# Mutations at a modelled antibody interface with a DUF4258 domain protein

## Starting design

The target is a DUF4258 domain-containing protein from Negativicutes, and the sequence shown may be only one domain of it. The binder is an antibody Fv, with a heavy chain (HC) and a light chain (LC). Every structure here is modelled, and every binding outcome is a prediction drawn from the modelled interface, not a measurement. Residues are numbered sequentially along each chain as shown, not by an antibody scheme.

Target sequence: MYWTEHVGKRLIKRSISPDEVIQVLLHGQIIEHYEDDYPFPSCLSFSMIGTRPLHVVCSIGNGQLFIITAYEPDPTEWDTTFTKRRKEGGLS

Starting design: VH: QVQLQQPGAELVKPGASVKLSCKASGYTDIGEPLNWVKQRPGQGLEWIGNIYEYMDKLNYNERFKSKATLTVDTSSSTAYMQLSSLTSDDSAVYYCARLLAHGTRESYWGQGTLVTVSA VL: EIVMTQAAPSVPVTPGESVSISCRSSKSLLDENGRYYLYWFLQRPGQSPQLLIYRVSKRFSGVPDRFSGSGSGTAFTLRISRVEAEDVGVYYCLQMSQNTSTFGAGTKLELK

This is the structural model for those sequences.
């Protein structure tokens, strides 16, 4: 499992620890697949860590697991289960 | 909604350098690669290079390797492209963009910075 | 270096017509896993480009189904059925391979 200093700094700013990322990857549920991502396919995993919902995006390429990002799902974008996207309004 | 904020214009003299900024804003600023693209007035798009933050990987179009330098400041969520030894051929709009849709929901471009190189 | 060629610099069209825009690569774009990373973008006058099609044939979110993509190897096509006035602009293909990207020169769609 690999993440860069850039990703690490971003996760610290979001108050997400490496242990929490590991828990989502080991015990979480894959809720979306991004088969079309370049250069490698990726997926979105979800788990509750206590009362805290976490999303982790990762990719596997060349025998290495990359942590792309992690975040607490925004309730304006995700439903109350944190597993399905809300339909976007017409604003952009 | 994620946005890429770029200054509107830069006026610079030949031989100088300029450092263009691209600030990501929005709740889910994710680690998708950030790309830089050049467009001269009335011309097509040219890919300059990108940064894959989650892989610490910098990729350049060979034609821009001696012209452009790409960096990222994670603490401010700002990417930079420095253009060196400016000539009139460098006068163009420069876009930053996340070209690849991460799960088909993330494709967005900045509004571009017009760089004018004039004596 | 992979060169992307859009042979037609412009295509005049009447609203309601169907048109095809071609893009050819100097080398096969097939990667070692059987995938093509070929995209289509539209740049409307005075606007930043926007994504239409990814992975040759997949429509980006919010793109009308009158836009479709196809192709393999070195030859790729964007088809627009029932062209509307809002479809005016310059269409670019883009390839991603070997950690680099290359745009085609663009094809301008103009109303007649």
């Amino acid at each position: 499992m690999y993440w860069t200093e850039h990703v690490g700094k971003r996760l610290i700013k979001r108050s997400i620890s490496p242990d929490e990322v590991i828990q989502v990857l080991l015990h979480g549920q894959i809720i979306e697949h991004y088969e079309d991502d370049y250069p490698f396919p990726s997926c979105l995993s979800f788990s509750m860590i206590g009362t805290r919902p976490l999303h982790v995006v990762c990719s596997i390429g060349n025998g290495q697991l990359f942590i792309i990002t992690a975040y607490e799902p925004d309730p304006t974008e995700w439903d109350t289960t944190f597993t399905k996207r809300r339909k976007e309004g017409g604003l952009s | 909604q994620v946005q890429l904020q770029q200054p509107g214009a830069e006026l610079v003299k030949p031989g100088a350098s300029v450092k263009l900024s691209c600030k990501a804003s929005g709740y889910t600023d994710i680690g998708e690669p950030l790309n830089w693209v050049k467009q001269r007035p009335g011309q097509g798009l040219e890919w300059i290079g990108n940064i894959y933050e989650y892989m610490d990987k910098l990729n350049y179009n060979e034609r821009f390797k001696s012209k452009a330098t790409l960096t990222v400041d994670t603490s401010s969520s700002t990417a930079y492209m420095q253009l060196s030894s400016l000539t009139s051929d460098d006068s163009a709009v420069y876009y930053c963009a996340r070209l690849l849709a991460h799960g088909t929901r993330e494709s967005y471009w900045g509004q571009g910075t017009l760089v004018t190189v004039s004596a | 270096e992979i060169v992307m060629t859009q042979a037609a610099p412009s295509v005049p069209v009447t609203p309601g017509e169907s048109v095809s825009i071609s893009c050819r690569s100097s080398k096969s774009l097939l990667d070692e896993n059987g995938r093509y990373y070929l995209y289509w973008f539209l740049q409307r006058p005075g606007q930043s480009p926007q994504l239409l099609i990814y992975r040759v044939s997949k429509r980006f979110s919010g793109v009308p189904d009158r836009f479709s993509g196809s192709g393999s190897g070195t030859a790729f096509t964007l088809r627009i059925s029932r062209v509307e006035a809002e479809d005016v602009g310059v269409y670019y293909c883009l390839q991603m391979s070997q950690n680099t990207s290359t745009f085609g020169a663009g094809t301008k769609l103009e109303l007649k």

In the starting model, the heavy chain covers a basic helix and a neighbouring strand surface of the target. HC D29 and HC E53 form salt bridges with target R10, while HC Y54 rests against F66 and I68. HC T74 hydrogen-bonds to H6, and HC H102 sits among Y34, D37, V57 and I68. The light chain covers the acidic loop at D36, D37 and Y38: LC R55 and LC K58 both pair with D36, and LC Y37 contacts D37 and Y38.

Two spots carry like charges close together. HC E32 lies near target D37, and HC R105 lies near target R85. Each mutation below is made in the current lead, which at first is this starting design.

## HC G103A

Following HC G103A, the binder–target complex shows essentially unchanged predicted binding, and the starting design remains the current lead. G103 sits in CDR-H3, where it makes only slight contact with target Y34 and D37. In the model, A103 lies against Y34 and its backbone hydrogen-bonds to Y34 and R85. HC D56 also gains a hydrogen bond to Y2. The added methyl group is small, which may be why these extra contacts bring no clear predicted gain.

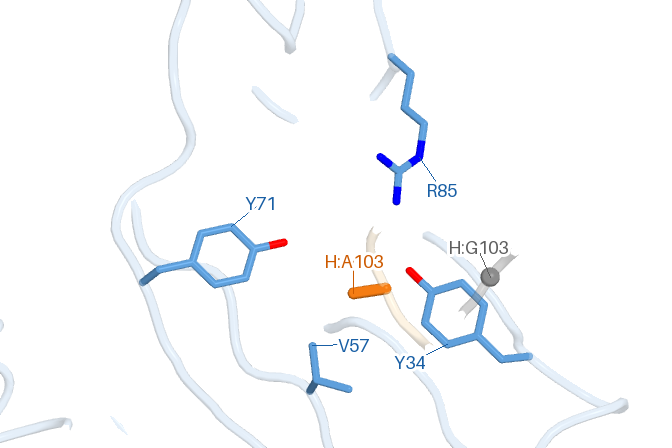
HC G103A in close-up, with the old side chain gray, the new one orange and target residues Y34, V57, Y71 and R85 blue. Dashes in these pictures mark polar contacts in a single prediction; the text follows the consensus of the predictions, so the two can differ.

## LC Y37F

If LC Y37F is introduced into the binder, binding to the target is predicted to improve, and this design becomes the current lead. Y37 sits in CDR-L1, where its side chain hydrogen-bonds to the backbone of D37 and touches both D37 and Y38. F37 keeps the aromatic contact with Y38 but has no hydroxyl, so that hydrogen bond disappears. HC H102 loses its hydrogen bond to D37 as well. The contact changes are mostly losses and do not explain the predicted gain.

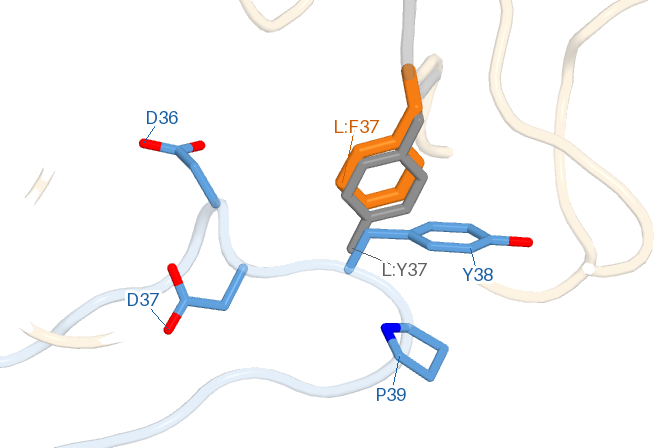
LC Y37F in close-up, with target residues D36, D37, Y38 and P39.

## HC E53D

As a result of HC E53D, predicted affinity holds, and the current lead stays in place. In CDR-H2, E53 lies against H6, forms a salt bridge with R10 and hydrogen-bonds to T4 through its backbone. D53 retains all three interactions. Aspartate is one methylene shorter than glutamate but carries the same negative charge, which probably accounts for the similar result. Elsewhere a few hydrogen bonds shift: HC D56 gains one to Y2 and HC H102 gains one to D37, while the backbone of LC Q98 loses its bond to Y38.

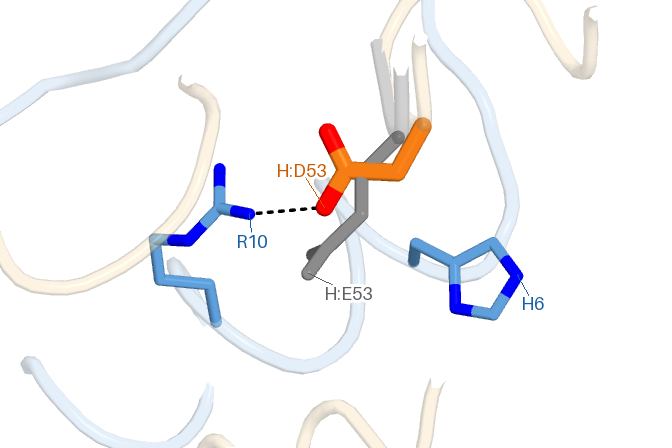
HC E53D in close-up, with target residues H6 and R10.

## HC G103S with LC S97W

Following HC G103S and LC S97W together, the complex shows impaired predicted binding, and the current lead is kept. In the lead's model, the backbone of HC G103 hydrogen-bonds to Y34, D37 and R85. S103 keeps only the bond to R85, though its side chain now meets Y34 and V57. In CDR-L3, LC S97 makes slight contact with Y38, and W97 does no more despite its much larger ring. The lost backbone bonds may contribute, but the pair cannot show which mutation is responsible.

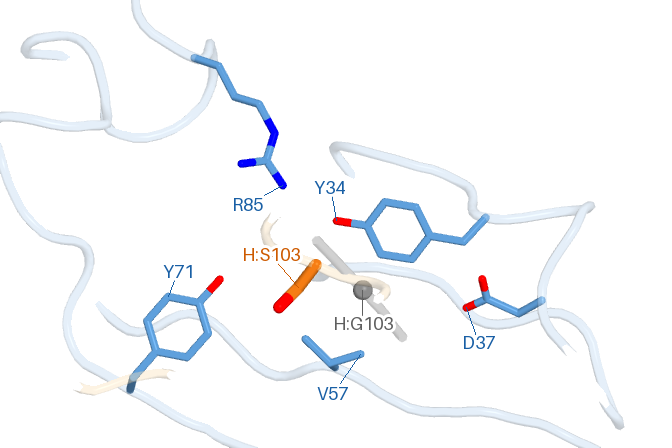
HC G103S in close-up, with target residues Y34, D37, V57, Y71 and R85.

## HC Y27K with HC Y54F

If HC Y27K and HC Y54F are introduced together, binding to the target is predicted to stay about the same, so the current lead is unchanged. HC Y27, in CDR-H1, only grazes R14, and K27 instead makes slight contact with D74 and E77. In CDR-H2, HC Y54 lies against F66 and I68, and F54 does the same. The shared aromatic ring, which both residues can place on this greasy patch, is a likely reason that little changes.

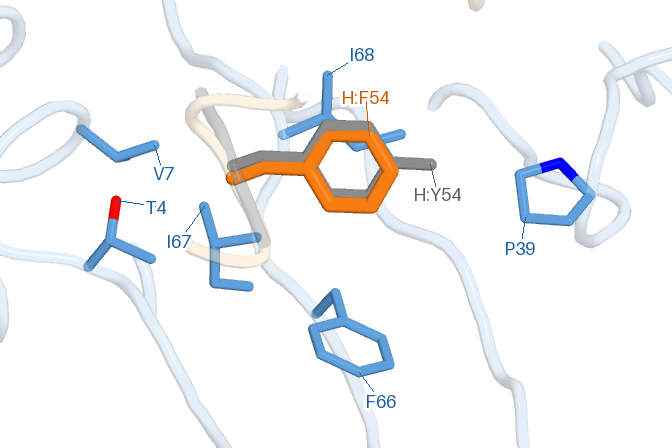
HC Y54F in close-up, with target residues T4, V7, P39, F66, I67 and I68.

## HC Y27E with HC G103W

As a result of HC Y27E and HC G103W together, predicted affinity increases, and this design becomes the current lead. HC E27 makes no steady contact with the target in this model, where Y27 made only a slight one. HC W103 changes far more: it covers Y34, V57, T69 and Y71 while its backbone keeps the hydrogen bond to R85. HC H102 also moves against D36. The broad aromatic surface of tryptophan plausibly suits this patch, but the two mutations are not separated, so the gain cannot be assigned to W103 alone.

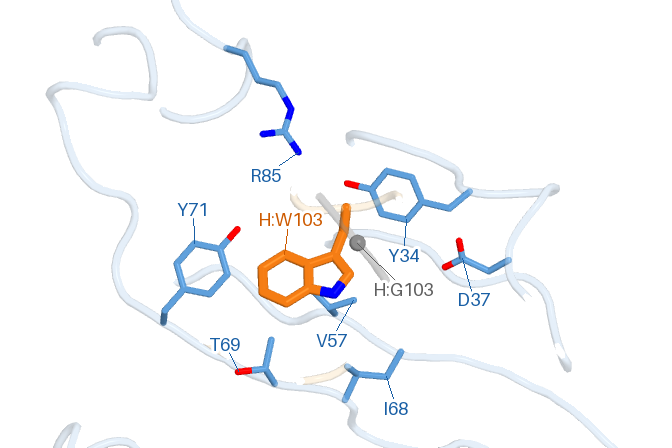
HC G103W in close-up, with target residues Y34, D37, V57, I68, T69, Y71 and R85.

## HC G31N with LC R55Y

Following HC G31N and LC R55Y together, the complex shows strongly impaired predicted binding, and the current lead is kept. HC G31, in CDR-H1, makes slight contact with I68, and N31 does the same. In CDR-L2, LC R55 forms a salt bridge with D36. Y55 still touches D36 and hydrogen-bonds to its backbone, but it has no positive charge to offer the acidic side chain. Contacts from LC F37 to D37 and from LC Y54 to D36 also vanish. Loss of the charge pair is a plausible contributor, though the pair of mutations leaves this unproven.

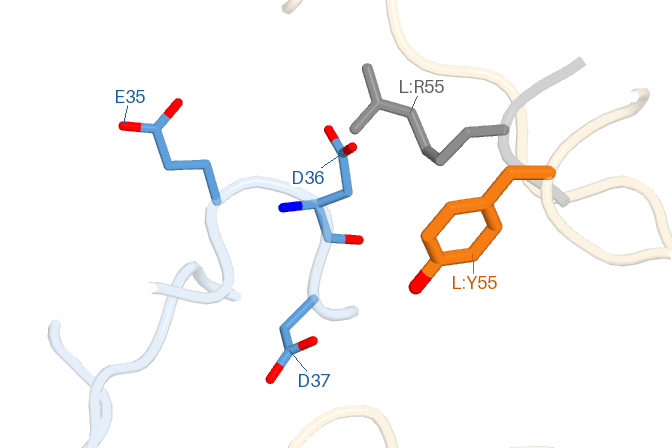
LC R55Y in close-up, with target residues E35, D36 and D37.

## HC A101V

If HC A101V is introduced into the binder, binding to the target is predicted to improve, and the design becomes the current lead. Residue 101 is in CDR-H3 but has no steady contact with the target, either as alanine or as valine. The only recorded change is nearby, where HC W103 now also rests against I68. The larger valine may influence the loop indirectly, but the contacts alone do not establish this.

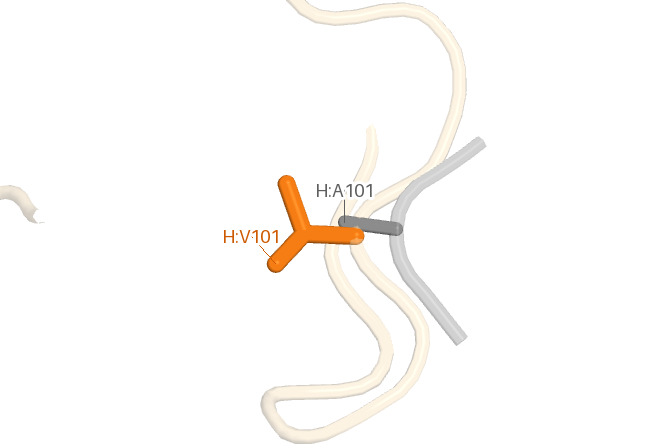
HC A101V in close-up, with no target residue close enough to be drawn.

## HC R105I

As a result of HC R105I, predicted affinity decreases, and the current lead is kept. In CDR-H3, R105 now forms a salt bridge with target E32, while also lying against R85 despite the like charge. I105 makes no steady contact with the target. Isoleucine cannot pair with an acidic residue, so loss of the E32 salt bridge is a reasonable explanation. Two distant contacts also go: HC T74 with H6, and LC F37 with D37.

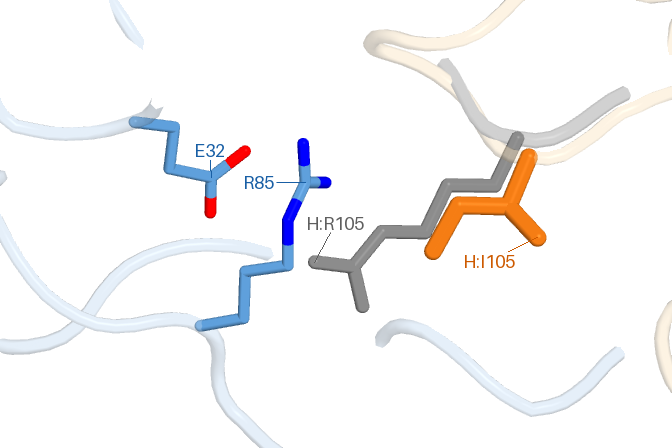
HC R105I in close-up, with target residues E32 and R85.

## HC Y52E with LC Y54D

Following HC Y52E and LC Y54D together, the complex shows strongly impaired predicted binding, and the current lead is kept. HC Y52, in CDR-H2, rests its ring on P39, whereas E52 only grazes Y38 and P39. LC Y54, a framework residue, lies against D36, and D54 places a second negative charge beside it. LC K58 loses its salt bridge with D36 in the same model. Acidic side chains next to an acidic loop are a likely problem, although the two mutations cannot be weighed separately.

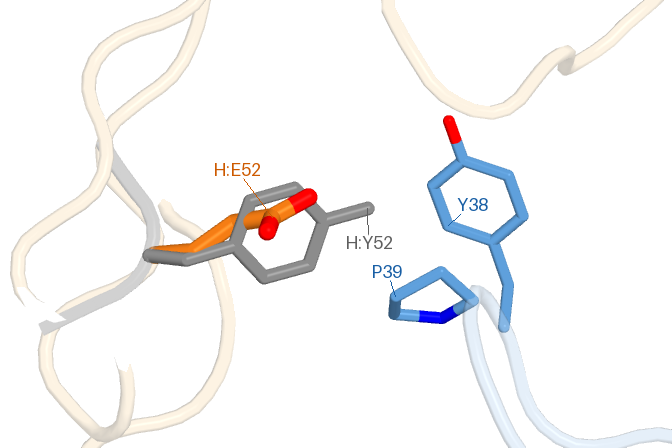
HC Y52E in close-up, with target residues Y38 and P39.

## HC R105W with LC R55Y

If HC R105W and LC R55Y are introduced together, binding to the target is predicted to weaken greatly, and the current lead is kept. HC W105 only skims target E32 and R85, and the salt bridge to E32 is gone. LC Y55 again hydrogen-bonds to the backbone of D36 without the charge pairing that R55 provides. HC H102 and LC R35 gain hydrogen bonds to D37, but these do not offset the predicted loss. Both mutations remove a positive charge that faces an acidic residue, which may explain the result, though their shares are unknown.

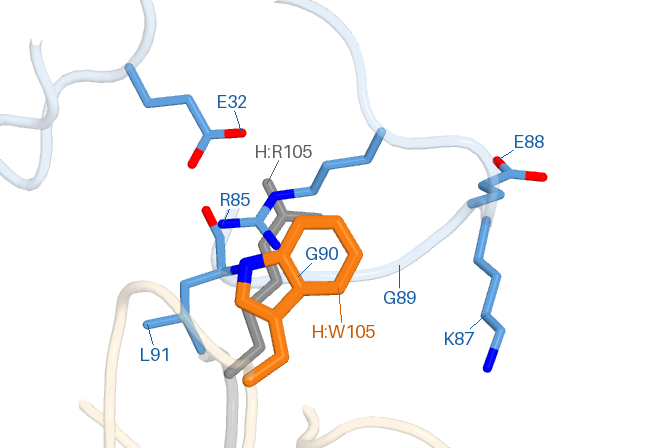
HC R105W in close-up, with target residues E32, R85, K87, E88, G89, G90 and L91.

## LC Y54S with LC S97T

As a result of LC Y54S and LC S97T together, predicted affinity holds, and the current lead stays in place. S54 has no steady contact with the target, so the tyrosine's contact with D36 is lost. In CDR-L3, T97 makes the same slight contact with Y38 as S97. HC T74 and LC F37 lose contacts with H6 and D37, while HC E32 comes to rest against R10. The tyrosine at LC 54 therefore seems dispensable in this pairing, perhaps because a neutral serine introduces no repulsion with D36.

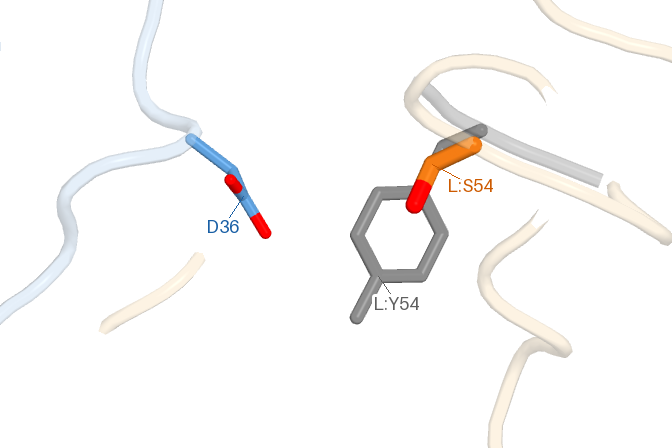
LC Y54S in close-up, with target residue D36.

## LC Y54F with LC N99S

Following LC Y54F and LC N99S together, the complex shows essentially unchanged predicted binding, and the current lead is kept. F54 lies against D36 as the tyrosine does. In CDR-L3, residue 99 hydrogen-bonds to Y38 through its backbone, and S99 preserves that bond. Because the bond does not come from the side chain, a change from asparagine to serine can plausibly be tolerated.

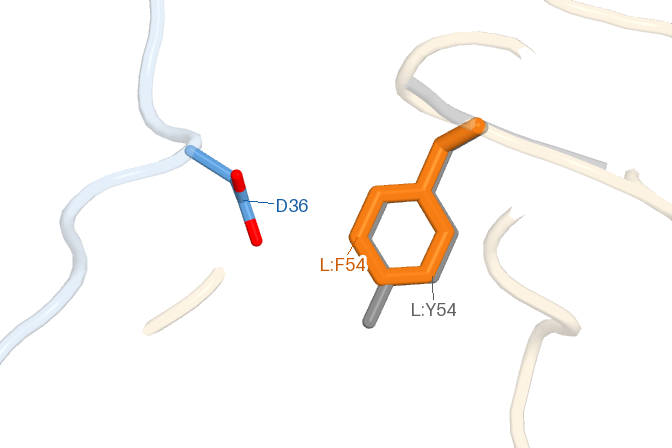
LC Y54F in close-up, with target residue D36.

## HC Y54K

If HC Y54K is introduced into the binder, binding to the target is predicted to weaken greatly, and the current lead is kept. Y54 rests on F66 and I68. K54 reaches V7 and I68 and hydrogen-bonds to the backbone of I68, but it loses F66. The whole pose shifts: HC D29 gives up its salt bridge with R14, and HC E53 and HC D56 lose their contacts with T4. A charged lysine is probably a poor replacement for an aromatic ring on this greasy patch, whereas phenylalanine, tried earlier alongside HC Y27K, keeps the ring.

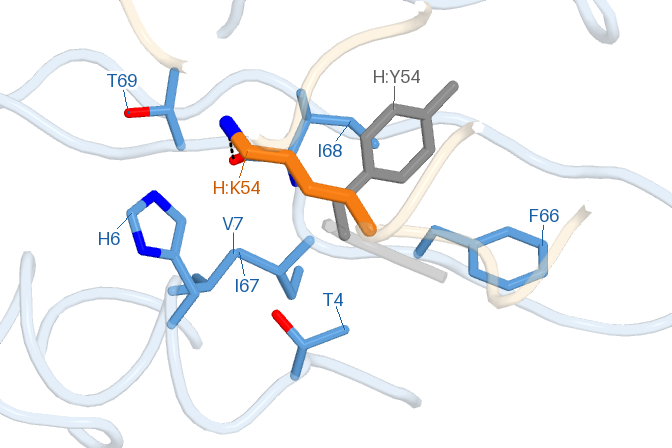
HC Y54K in close-up, with target residues T4, H6, V7, F66, I67, I68 and T69.

## HC E32I with HC E53D

As a result of HC E32I and HC E53D together, predicted affinity increases, and this design becomes the current lead. HC E32, in CDR-H1, sits close to target D37 with the same charge. I32 removes that clash of charges and lies against I68 instead. HC D53 holds H6 and the backbone bond to T4, and it forms a salt bridge with R10. HC R105 also gains one with E88. HC E53D alone leaves an earlier lead about level, so HC E32I may account for much of the gain, but it is never tested by itself.

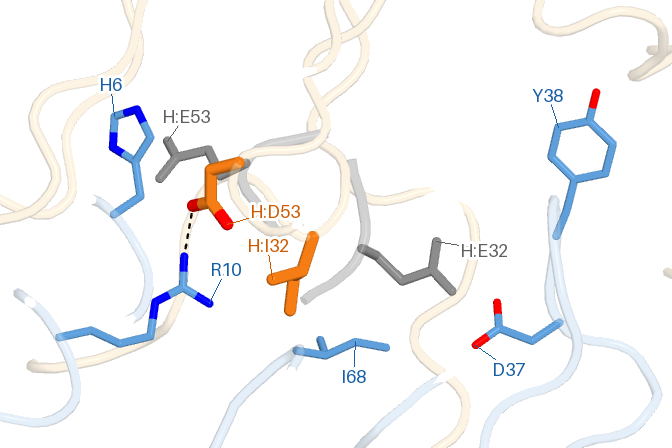
HC E32I and HC E53D in close-up, with target residues H6, R10, D37, Y38 and I68.

## LC K58R

Following LC K58R, the complex shows essentially unchanged predicted binding, and the current lead is kept. In CDR-L2, K58 touches D36 and forms a salt bridge with it, and R58 does both as well. Either residue supplies the positive charge, which likely explains the similar outcome. The salt bridge between HC R105 and E88 is absent from this model, without a clear predicted cost.

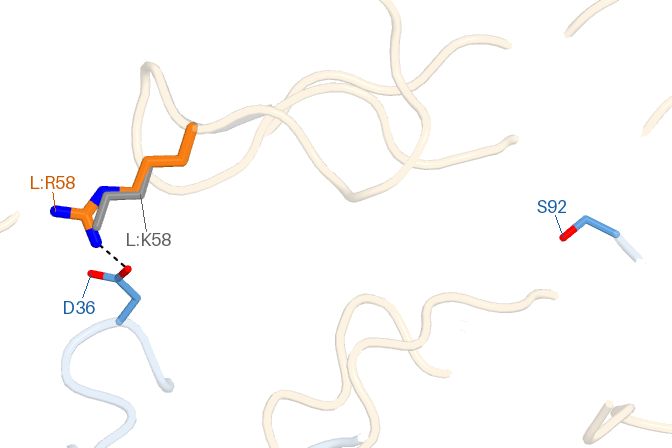
LC K58R in close-up, with target residues D36 and S92.

## LC F37Y

If LC F37Y is introduced into the binder, binding to the target is predicted to stay about the same, and the current lead is kept. Y37 regains the hydrogen bond to the backbone of D37 and still rests on Y38. The restored hydroxyl brings no clear predicted benefit here, although its removal accompanies a gain in the starting design. The contacts do not explain that difference, which may depend on the surrounding mutations.

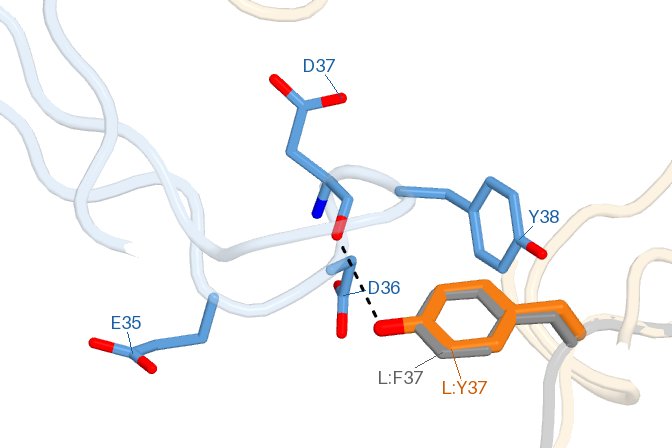
LC F37Y in close-up, with target residues E35, D36, D37 and Y38.

## The overall best design

The best design is the one that adds HC E32I and HC E53D. Relative to the start, it also carries HC Y27E, HC A101V, HC G103W and LC Y37F, and its binding is predicted to be far better. In its model, HC E27 does engage the target, through a salt bridge with K13 and a backbone hydrogen bond to R14.

Best design: VH: QVQLQQPGAELVKPGASVKLSCKASGETDIGIPLNWVKQRPGQGLEWIGNIYDYMDKLNYNERFKSKATLTVDTSSSTAYMQLSSLTSDDSAVYYCARLLVHWTRESYWGQGTLVTVSA VL: EIVMTQAAPSVPVTPGESVSISCRSSKSLLDENGRYFLYWFLQRPGQSPQLLIYRVSKRFSGVPDRFSGSGSGTAFTLRISRVEAEDVGVYYCLQMSQNTSTFGAGTKLELK

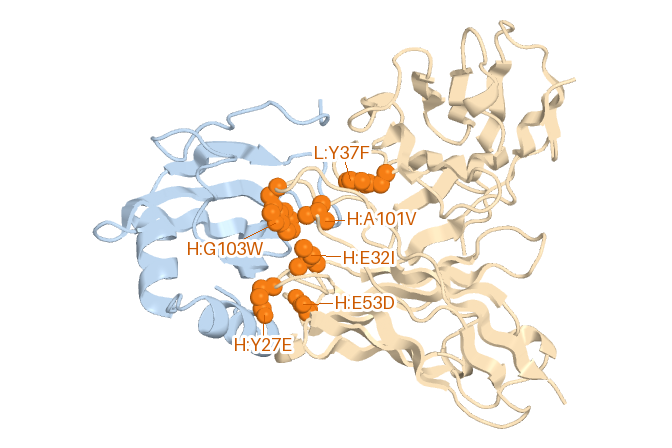
The whole complex of the best design, with the target pale blue, the binder pale orange and the side chains that differ from the start as orange spheres.

## What this target wants from a binder

The predictions favor a heavy chain that combines acidic and greasy contacts. Near the basic helix, HC D29 and an acidic residue at HC 53 suit R10, and aspartate serves at least as well as glutamate at 53. On the strand surface, HC 54 needs an aromatic ring against F66 and I68; lysine there is strongly disfavored. Isoleucine at HC 32 and tryptophan at HC 103 extend the greasy contact, though each arrives with a second mutation, so their separate value is uncertain.

At HC 105, the predictions favor arginine, which can pair with target E32 and E88. Valine at HC 101 is favored even though it does not touch the target.

The light chain needs positive charge facing D36. Lysine and arginine are interchangeable at LC 58, and arginine looks preferable to tyrosine at LC 55, although both tests of that tyrosine include another mutation. An aromatic residue at LC 37 suits Y38, with or without its hydroxyl. LC 54 appears tolerant of neutral residues, but aspartate there is a risk beside D36, as is glutamate at HC 52 near the same loop. The main things to avoid are added negative charge around D36 to Y38 and the loss of the arginines that answer the target's acidic residues.